A binder for this site must cover hydrophobic side chains spread over helices and loops, while also accommodating the backbone groups and charges among them. The target is a KEN domain-containing protein from Clupeocephala, and the sequence may represent just one domain.

Target sequence: MYYIISGGHHPFGKGIHCEVNIFQGKYTLEHVEDEVAKDLIEWMINEDPEKRPTVEDTLAHPYFWPEERRVEYLRKIGNEKEAENCRKAEPSLLHALDQCAEARSFTKWKSKMPPELMKKLDGKKKAYPDNTLGLLRFIRNLHEHYTEDADSVDILTMFPDLFGCVYKFAKKMEWNSRSSLKKLFHREDVR

Starting design, a 64-residue minibinder with three helices: MSDREFARKSASLMRALVALAPEYRDRIPDWIPVAEASIERTEDPERKRRLRRILEQLREIARQ

In silico complex, binder last:
């Protein structure tokens, strides 16, 4: 996509009309609620042509991930040590997650789950925290240990903003380069 | 992701890109030969179909 979209040239609108295009661009991008689309577009319009995505980078971007890969990503995030330790999370980590969620809140996520599922997975020992990190750990455990129940719960539909918020957070915190996660970004379209 | 869903998402992305950076519209005719070459060298059938959808979208924009 980089070679296809960028053309390797400085934008024609940088002269007299540049201010209007930049302002309109910023305005449109600020109103893009899909954080994943916003991330890819920001990359494609990078001022430095050498930092823009290639076609391979674009097709591998989470914007084009199938739902199964988005769920796999959430599972792997929930498998990280920080999520494993969700009940003792560092305040700065929780703040960073909250900032990436902005007006979206994942408190009360337990109320969106089927009650029978929550009786099975929550409250047997220590309850999951009623926050994003607790939700991520819950998703990991659901898919790792309760496979049949996991098939009946459509996480991406229940929490349509979760993937985008988590992706934004993980990118900001540089988690996506961790060995546990980076393979999802270099996966060939064959797989 | 189905081919239909991919087509929808790629079209949405292209429209957003041109709206944010109108100069890319003038570059689209130059991108068509690059996309054609990418399609030819791609072996995976699914990736090839997706590249063809992108090419169709580029051609559609170029006709405007």

All structures here are modelled, and every verdict on binding is a prediction drawn from them, not a measurement. Each mutant is made from, and compared with, the best design so far, called the incumbent.

After K9M, in helix 1, how well does this binder bind?

Result: Less well than before, by prediction. Binder Lys9 lies against target Tyr63 and Phe64 and hydrogen-bonds with Tyr63 through both backbone and side chain. Methionine is similarly long but lacks the amino group, and the mutant cannot be placed reliably. The side-chain bond may be worth more than relief from the like charge of nearby target Arg70.

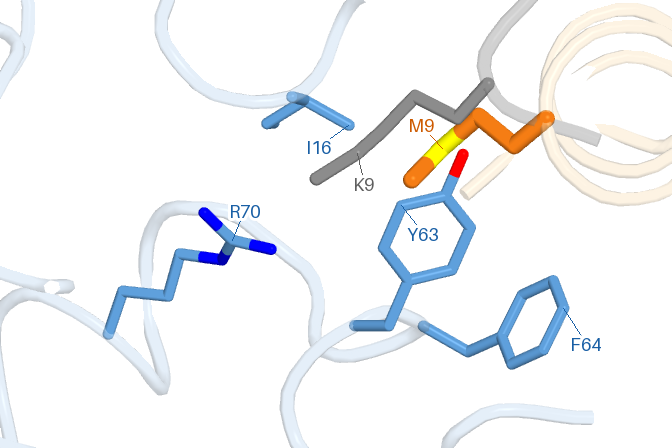
K9M near target Tyr63, Phe64 and Arg70, with the old side chain gray, the new one orange and target residues blue. Each close-up shows one of several predicted models, with close polar atoms joined by dashes; the text follows the consensus of the predictions, so the two can differ.

Would the F6H mutant, altered in helix 1, outcompete the incumbent for the target?

Result: No, it is predicted to lose heavily. Binder Phe6 rests on target Leu59 and Phe64, whereas the histidine mutant has no dependable docking. A smaller, more polar ring presumably makes a poor partner for these oily side chains.

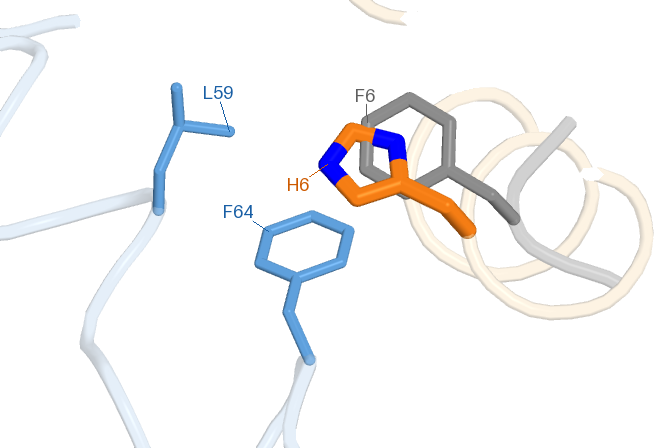
F6H, overlaid on the incumbent's pose, with target Leu59 and Phe64.

Would the K9L mutant be preferred over the incumbent for engaging the target?

Result: No, the incumbent is expected to bind far better. Leucine offers hydrocarbon to target Tyr63 and Phe64, but its side chain cannot hydrogen-bond to the Tyr63 backbone as binder Lys9 does. No convincing complex emerges, suggesting that hydrophobicity alone is insufficient here.

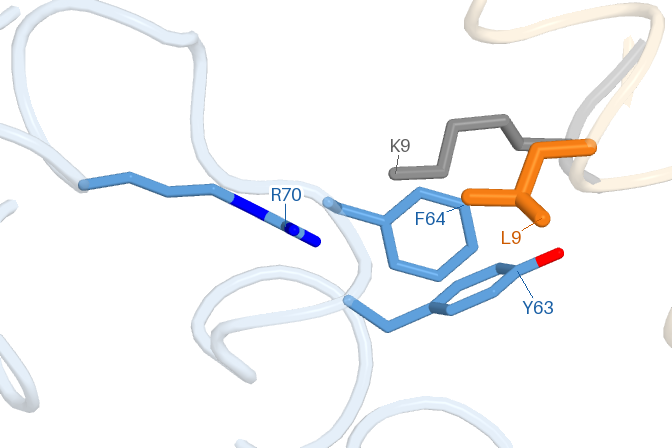
K9L, overlaid on the incumbent's pose, with target Tyr63, Phe64 and Arg70.

Does L17Q, further along helix 1, leave the target bound more firmly?

Result: No, less firmly in the model. Binder Gln17 still meets target Met44, as the leucine does, but the binder shifts. A likely cost is setting a polar amide against a nonpolar surface that cannot replace its hydrogen bonds to water.

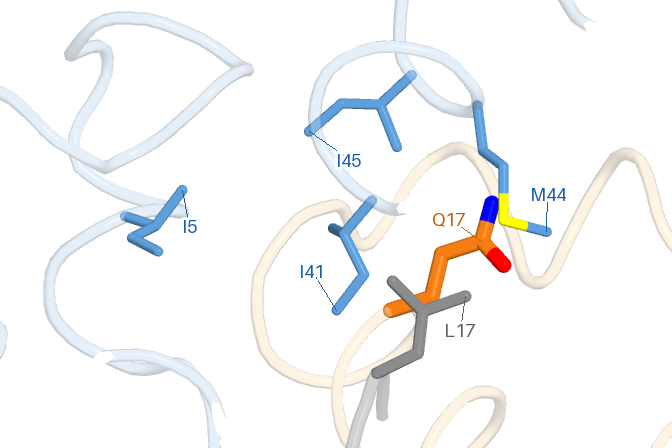
L17Q beside target Ile41, Met44 and Ile45.

Is the K9S mutant a weaker or stronger partner for the target?

Result: Much weaker, the prediction suggests. Serine can form hydrogen bonds, but it is probably too short to reach the backbone of target Tyr63 or lie along Tyr63 and Phe64 as lysine does. The mutant's position on the target is uncertain.

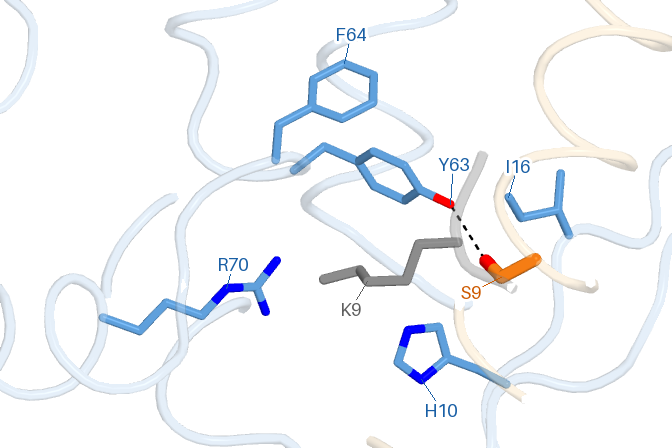
K9S with target Tyr63, Phe64 and Arg70.

How does predicted affinity change with S12R, in helix 1?

Result: It rises, and this mutant becomes the incumbent. Old and new side chains alike only graze target Tyr63, but the binder repositions. Binder Ala21 gains a backbone-to-backbone hydrogen bond with target Tyr27, binder Arg27 meets target Ile45, and binder Trp31 bonds to the backbone of target Pro53, while binder Leu13 leaves target Met44. The benefit therefore seems indirect.

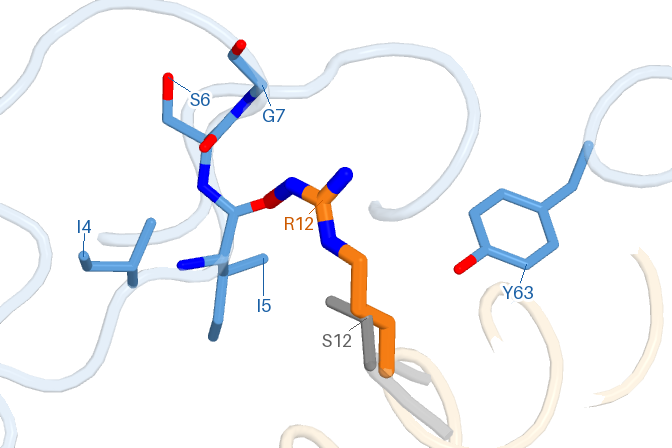
S12R near target Ile4, Ile5, Ser6, Gly7 and Tyr63.

After K9N/R12M, both in helix 1, how well does this binder bind?

Result: Far less well than before, as computed. The edits replace the lysine bonded to target Tyr63 and the arginine that skims it, leaving no trustworthy docking. The earlier edits at binder position 9 make K9N a suspect, but the two effects cannot be separated.

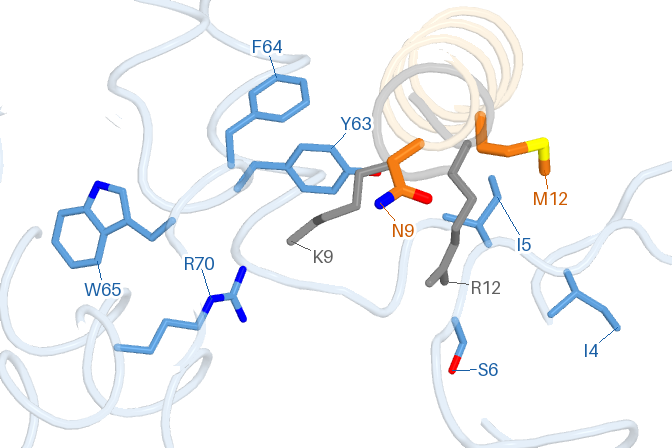
K9N/R12M, overlaid on the incumbent's pose, with target Tyr63, Phe64, Trp65 and Arg70.

Would F6Q/A21V, in helix 1 and the following loop, outcompete the incumbent?

Result: No, it is expected to lose by a wide margin. In the incumbent, Phe6 covers target Leu59 and Phe64, while Ala21 touches target Lys26 and bonds to the target's Tyr27 backbone. The mutant's placement is unresolved. Glutamine removes an aromatic surface and valine might crowd the loop, so either could contribute.

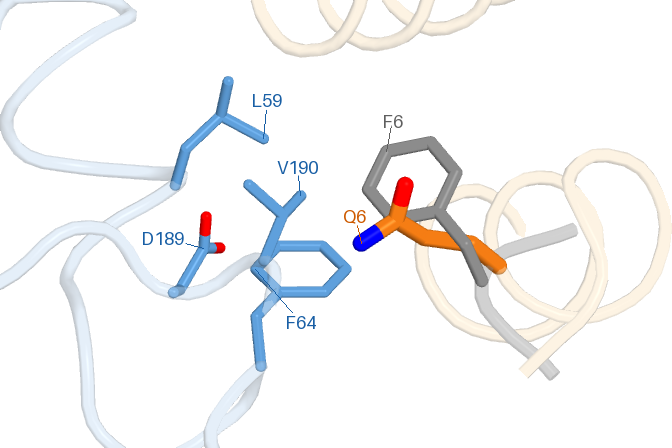
F6Q, overlaid on the incumbent's pose, with target Leu59 and Phe64.

Would the R12I mutant be preferred over the incumbent for engaging the target?

Result: No, the incumbent binds far better in the model. Isoleucine, like arginine, only brushes target Tyr63, yet the binder moves. Binder Lys9 loses its packing with target Phe64, binder Leu17 leaves target Ile41, and binder Ala21 loses its bond to target Tyr27, although binder Tyr24 gains one to the target's Ile45 backbone. A greasy side chain branched next to the backbone may suit this peripheral helical position poorly.

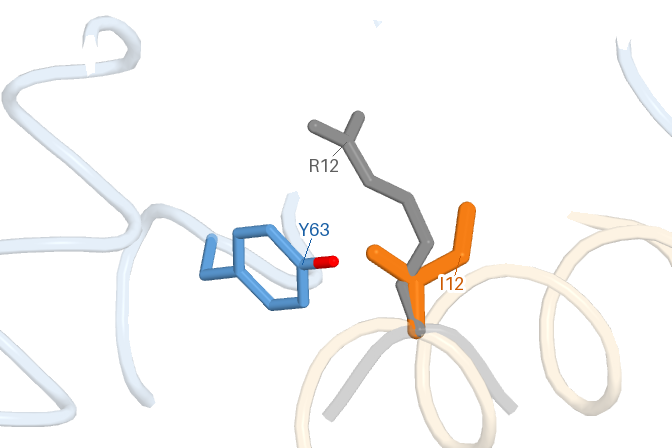
R12I beside target Tyr63, with the old binder laid onto the new pose.

Does R12G leave the target bound more firmly than the incumbent does?

Result: No, the predicted hold is looser. Binder Gly12 makes only glancing contact, now with target Pro11 and Phe12. Binder Leu13 regains target Met44, but binder Leu17, Ala19 and Leu20 part from target Ile41, Tyr27 and Leu29, respectively. Glycine's flexibility may unsettle the helix that presents these side chains.

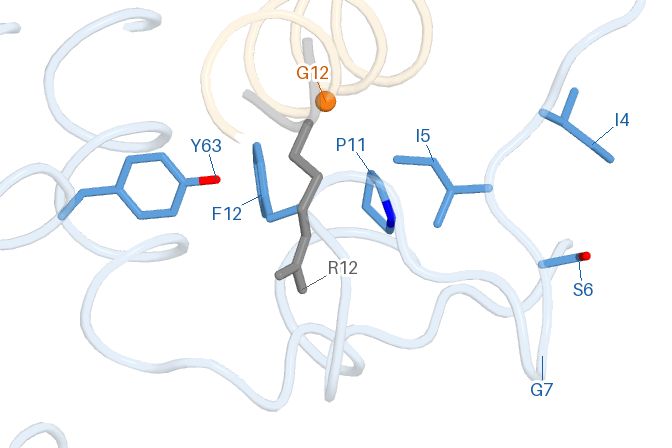
R12G near target Pro11, Phe12 and Tyr63.

Is the L17I mutant a weaker or stronger partner for the target?

Result: Weaker, according to the prediction. Both isomers contact target Ile41 and Met44, but with isoleucine the binder shifts. Its Trp31 loses the bond to target Pro53, and its Val34 leaves target Thr54. Moving a branch point apparently alters the fit enough to affect another part of the interface.

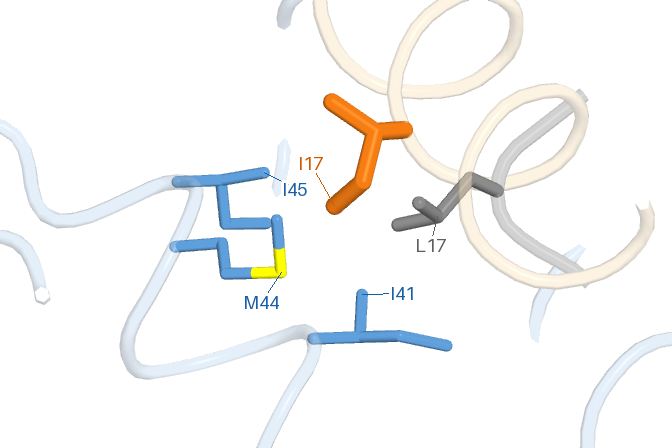
L17I with target Ile41, Met44 and Ile45.

What happens to predicted affinity with S10P, in helix 1?

Result: It falls sharply. Binder Ser10 sits against target Phe64, while the proline mutant finds no well-defined place. Proline lacks the backbone hydrogen that a helix needs, so it probably distorts the stretch carrying binder Phe6, Lys9 and Leu13.

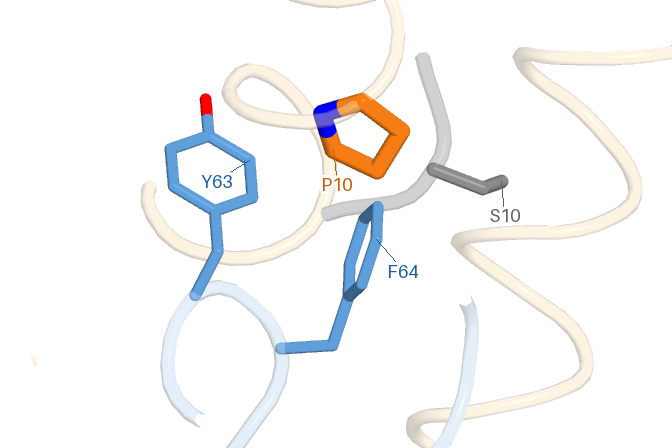
S10P beside target Tyr63 and Phe64.

After F6Q/Y24E, in helices 1 and 2, how well does this binder bind?

Result: Much less well than before, by prediction. Binder Phe6 leans on target Leu59 and Phe64, and binder Tyr24 on target Ile45. With both rings replaced, the complex cannot be modelled with confidence. An amide and a carboxylate seem ill matched to these nonpolar partners, though neither edit is tested alone.

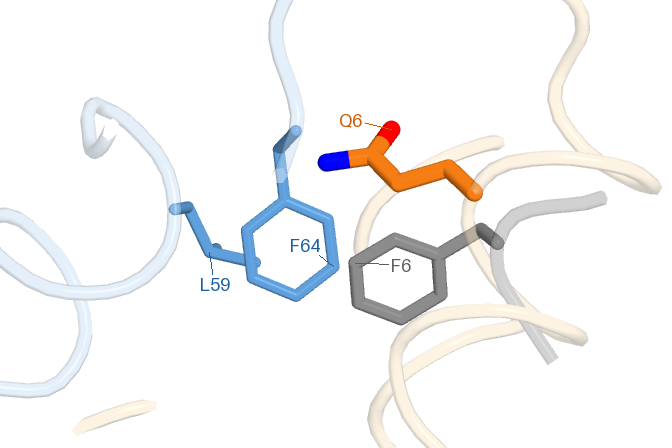
F6Q with target Leu59 and Phe64.

Would M1N/K9E, at the amino terminus and in helix 1, outcompete the incumbent?

Result: No, it is predicted to trail far behind. Binder Met1 and Lys9 both touch target Phe64, and without them the docking is unreliable. Glutamate might attract target Arg70, but its side chain cannot donate lysine's hydrogen bond to target Tyr63. That fits the other position 9 mutants, although losing the methionine may also matter.

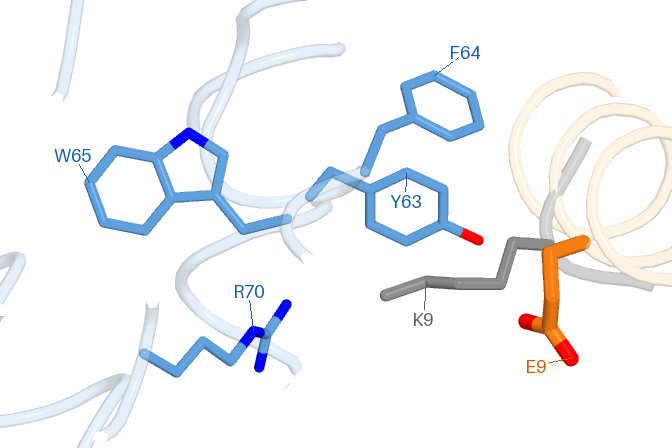
K9E, overlaid on the incumbent's pose, with target Tyr63, Phe64, Trp65 and Arg70.

Would Y24F/I54F, in helices 2 and 3, be preferred for engaging the target?

Result: Yes, it is predicted to bind better, and both edits join S12R in the incumbent. Binder residue 24 sheds its hydroxyl and moves from target Ile45 to Met44, while binder Phe54 keeps isoleucine's partners, target Val55 and Leu59. As the binder resettles, its Leu13 regains target Met44, its Arg27 leaves target Ile45 to bond with the Met44 backbone, and its Ala21 loses the bond to target Tyr27. The rings may cover this hydrophobic surface more fully, but neither can be credited separately.

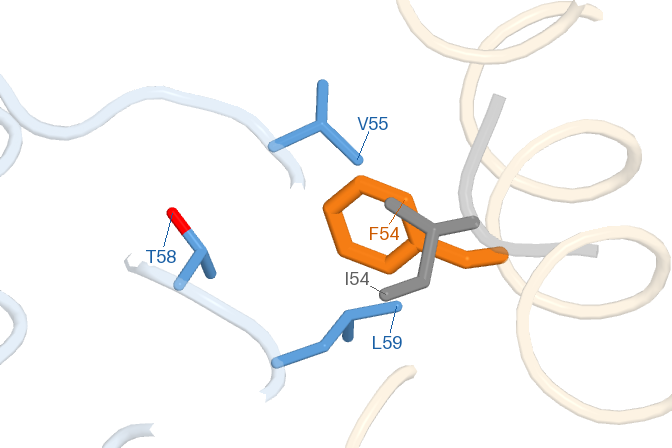
I54F with target Val55, Thr58 and Leu59.

Does I61T, late in helix 3, leave the target bound more firmly?

Result: Yes, more firmly as computed, so the edit is carried forward. Neither isoleucine nor threonine makes lasting contact with the target here, and the only change elsewhere is that binder Ser10 leaves target Phe64. The contacts do not explain this gain.

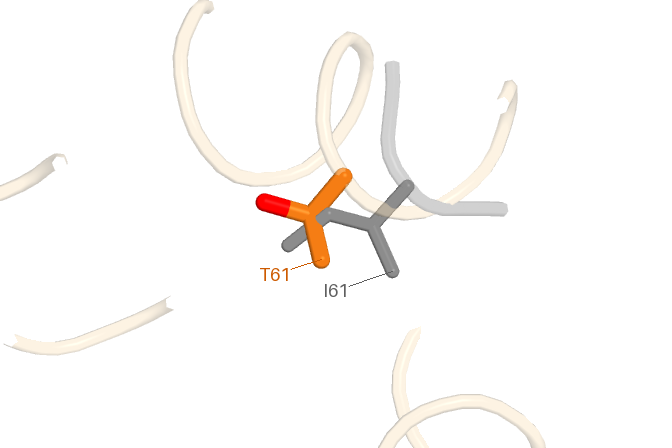
I61T, with no target residue close enough to be drawn.

Is the L17A/A35T mutant, altered in helices 1 and 2, a weaker or stronger partner?

Result: Apparently neither; predicted binding is about the same, and the incumbent stays. Binder Ala17 only skims target Ile41, Met44 and Ile45, whereas leucine nestles against the first two. Binder Thr35 touches target Val55 less than alanine does, and binder Lys9 loses its packing with target Phe64. Position 17 may tolerate a small side chain better than an ill-fitting one, or the two edits may offset each other.

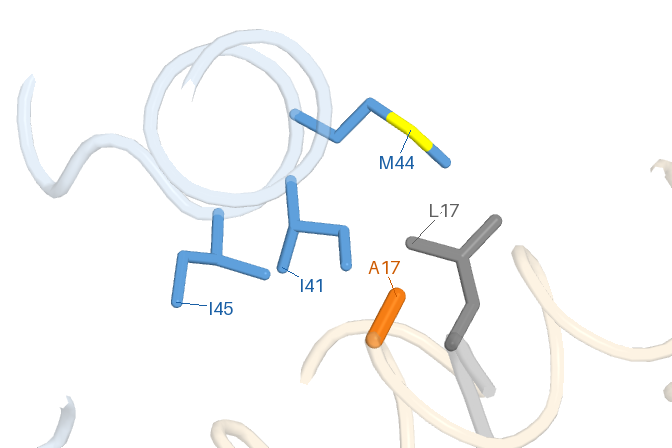
L17A near target Ile41, Met44 and Ile45.

The best design overall carries S12R/Y24F/I54F/I61T. Its interface is modelled with confidence, and it is predicted to bind far better than the starting design.

Final sequence: MSDREFARKSARLMRALVALAPEFRDRIPDWIPVAEASIERTEDPERKRRLRRFLEQLRETARQ

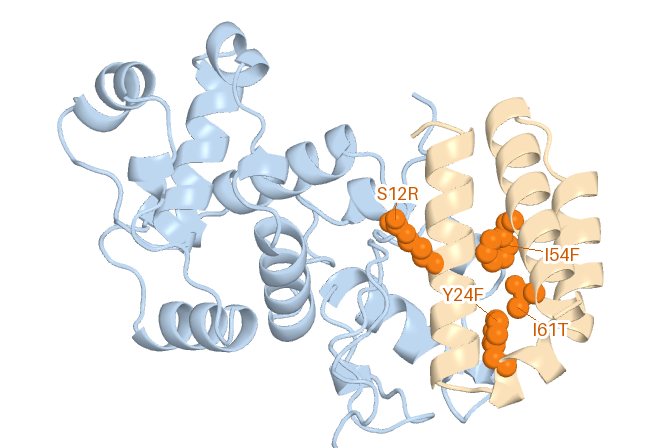
The whole final complex, with the target pale blue, the binder pale orange and side chains that differ from the start as orange spheres.

The predictions favor a hydrophobic binder face supported by well-placed polar groups. In helix 1, that means a nonpolar ring at position 6 for target Leu59 and Phe64, and lysine at position 9 to reach the target's Tyr63 backbone. Binder Leu13, Leu17 and Leu20 cover the patch around target Ile41, though only Leu17 is probed, and its bulk may be dispensable. Arginine is the best residue tried at position 12, despite scant direct contact.

In the other helices, the predictions favor phenylalanines at binder positions 24 and 54, taken together, the first against target Met44 and the second against target Val55, Thr58 and Leu59. Threonine is preferred to isoleucine at position 61, for unclear reasons. Binder Trp31 also covers target Met44 and Val55, while binder Ser38 and Arg41 offer target Glu56 a hydrogen bond and a salt bridge, although no mutant tests these three.

The changes to avoid, by these predictions, are polar replacements for binder Phe6, loss of Lys9, proline at position 10, isoleucine or glycine at position 12, and glutamine or isoleucine at position 17.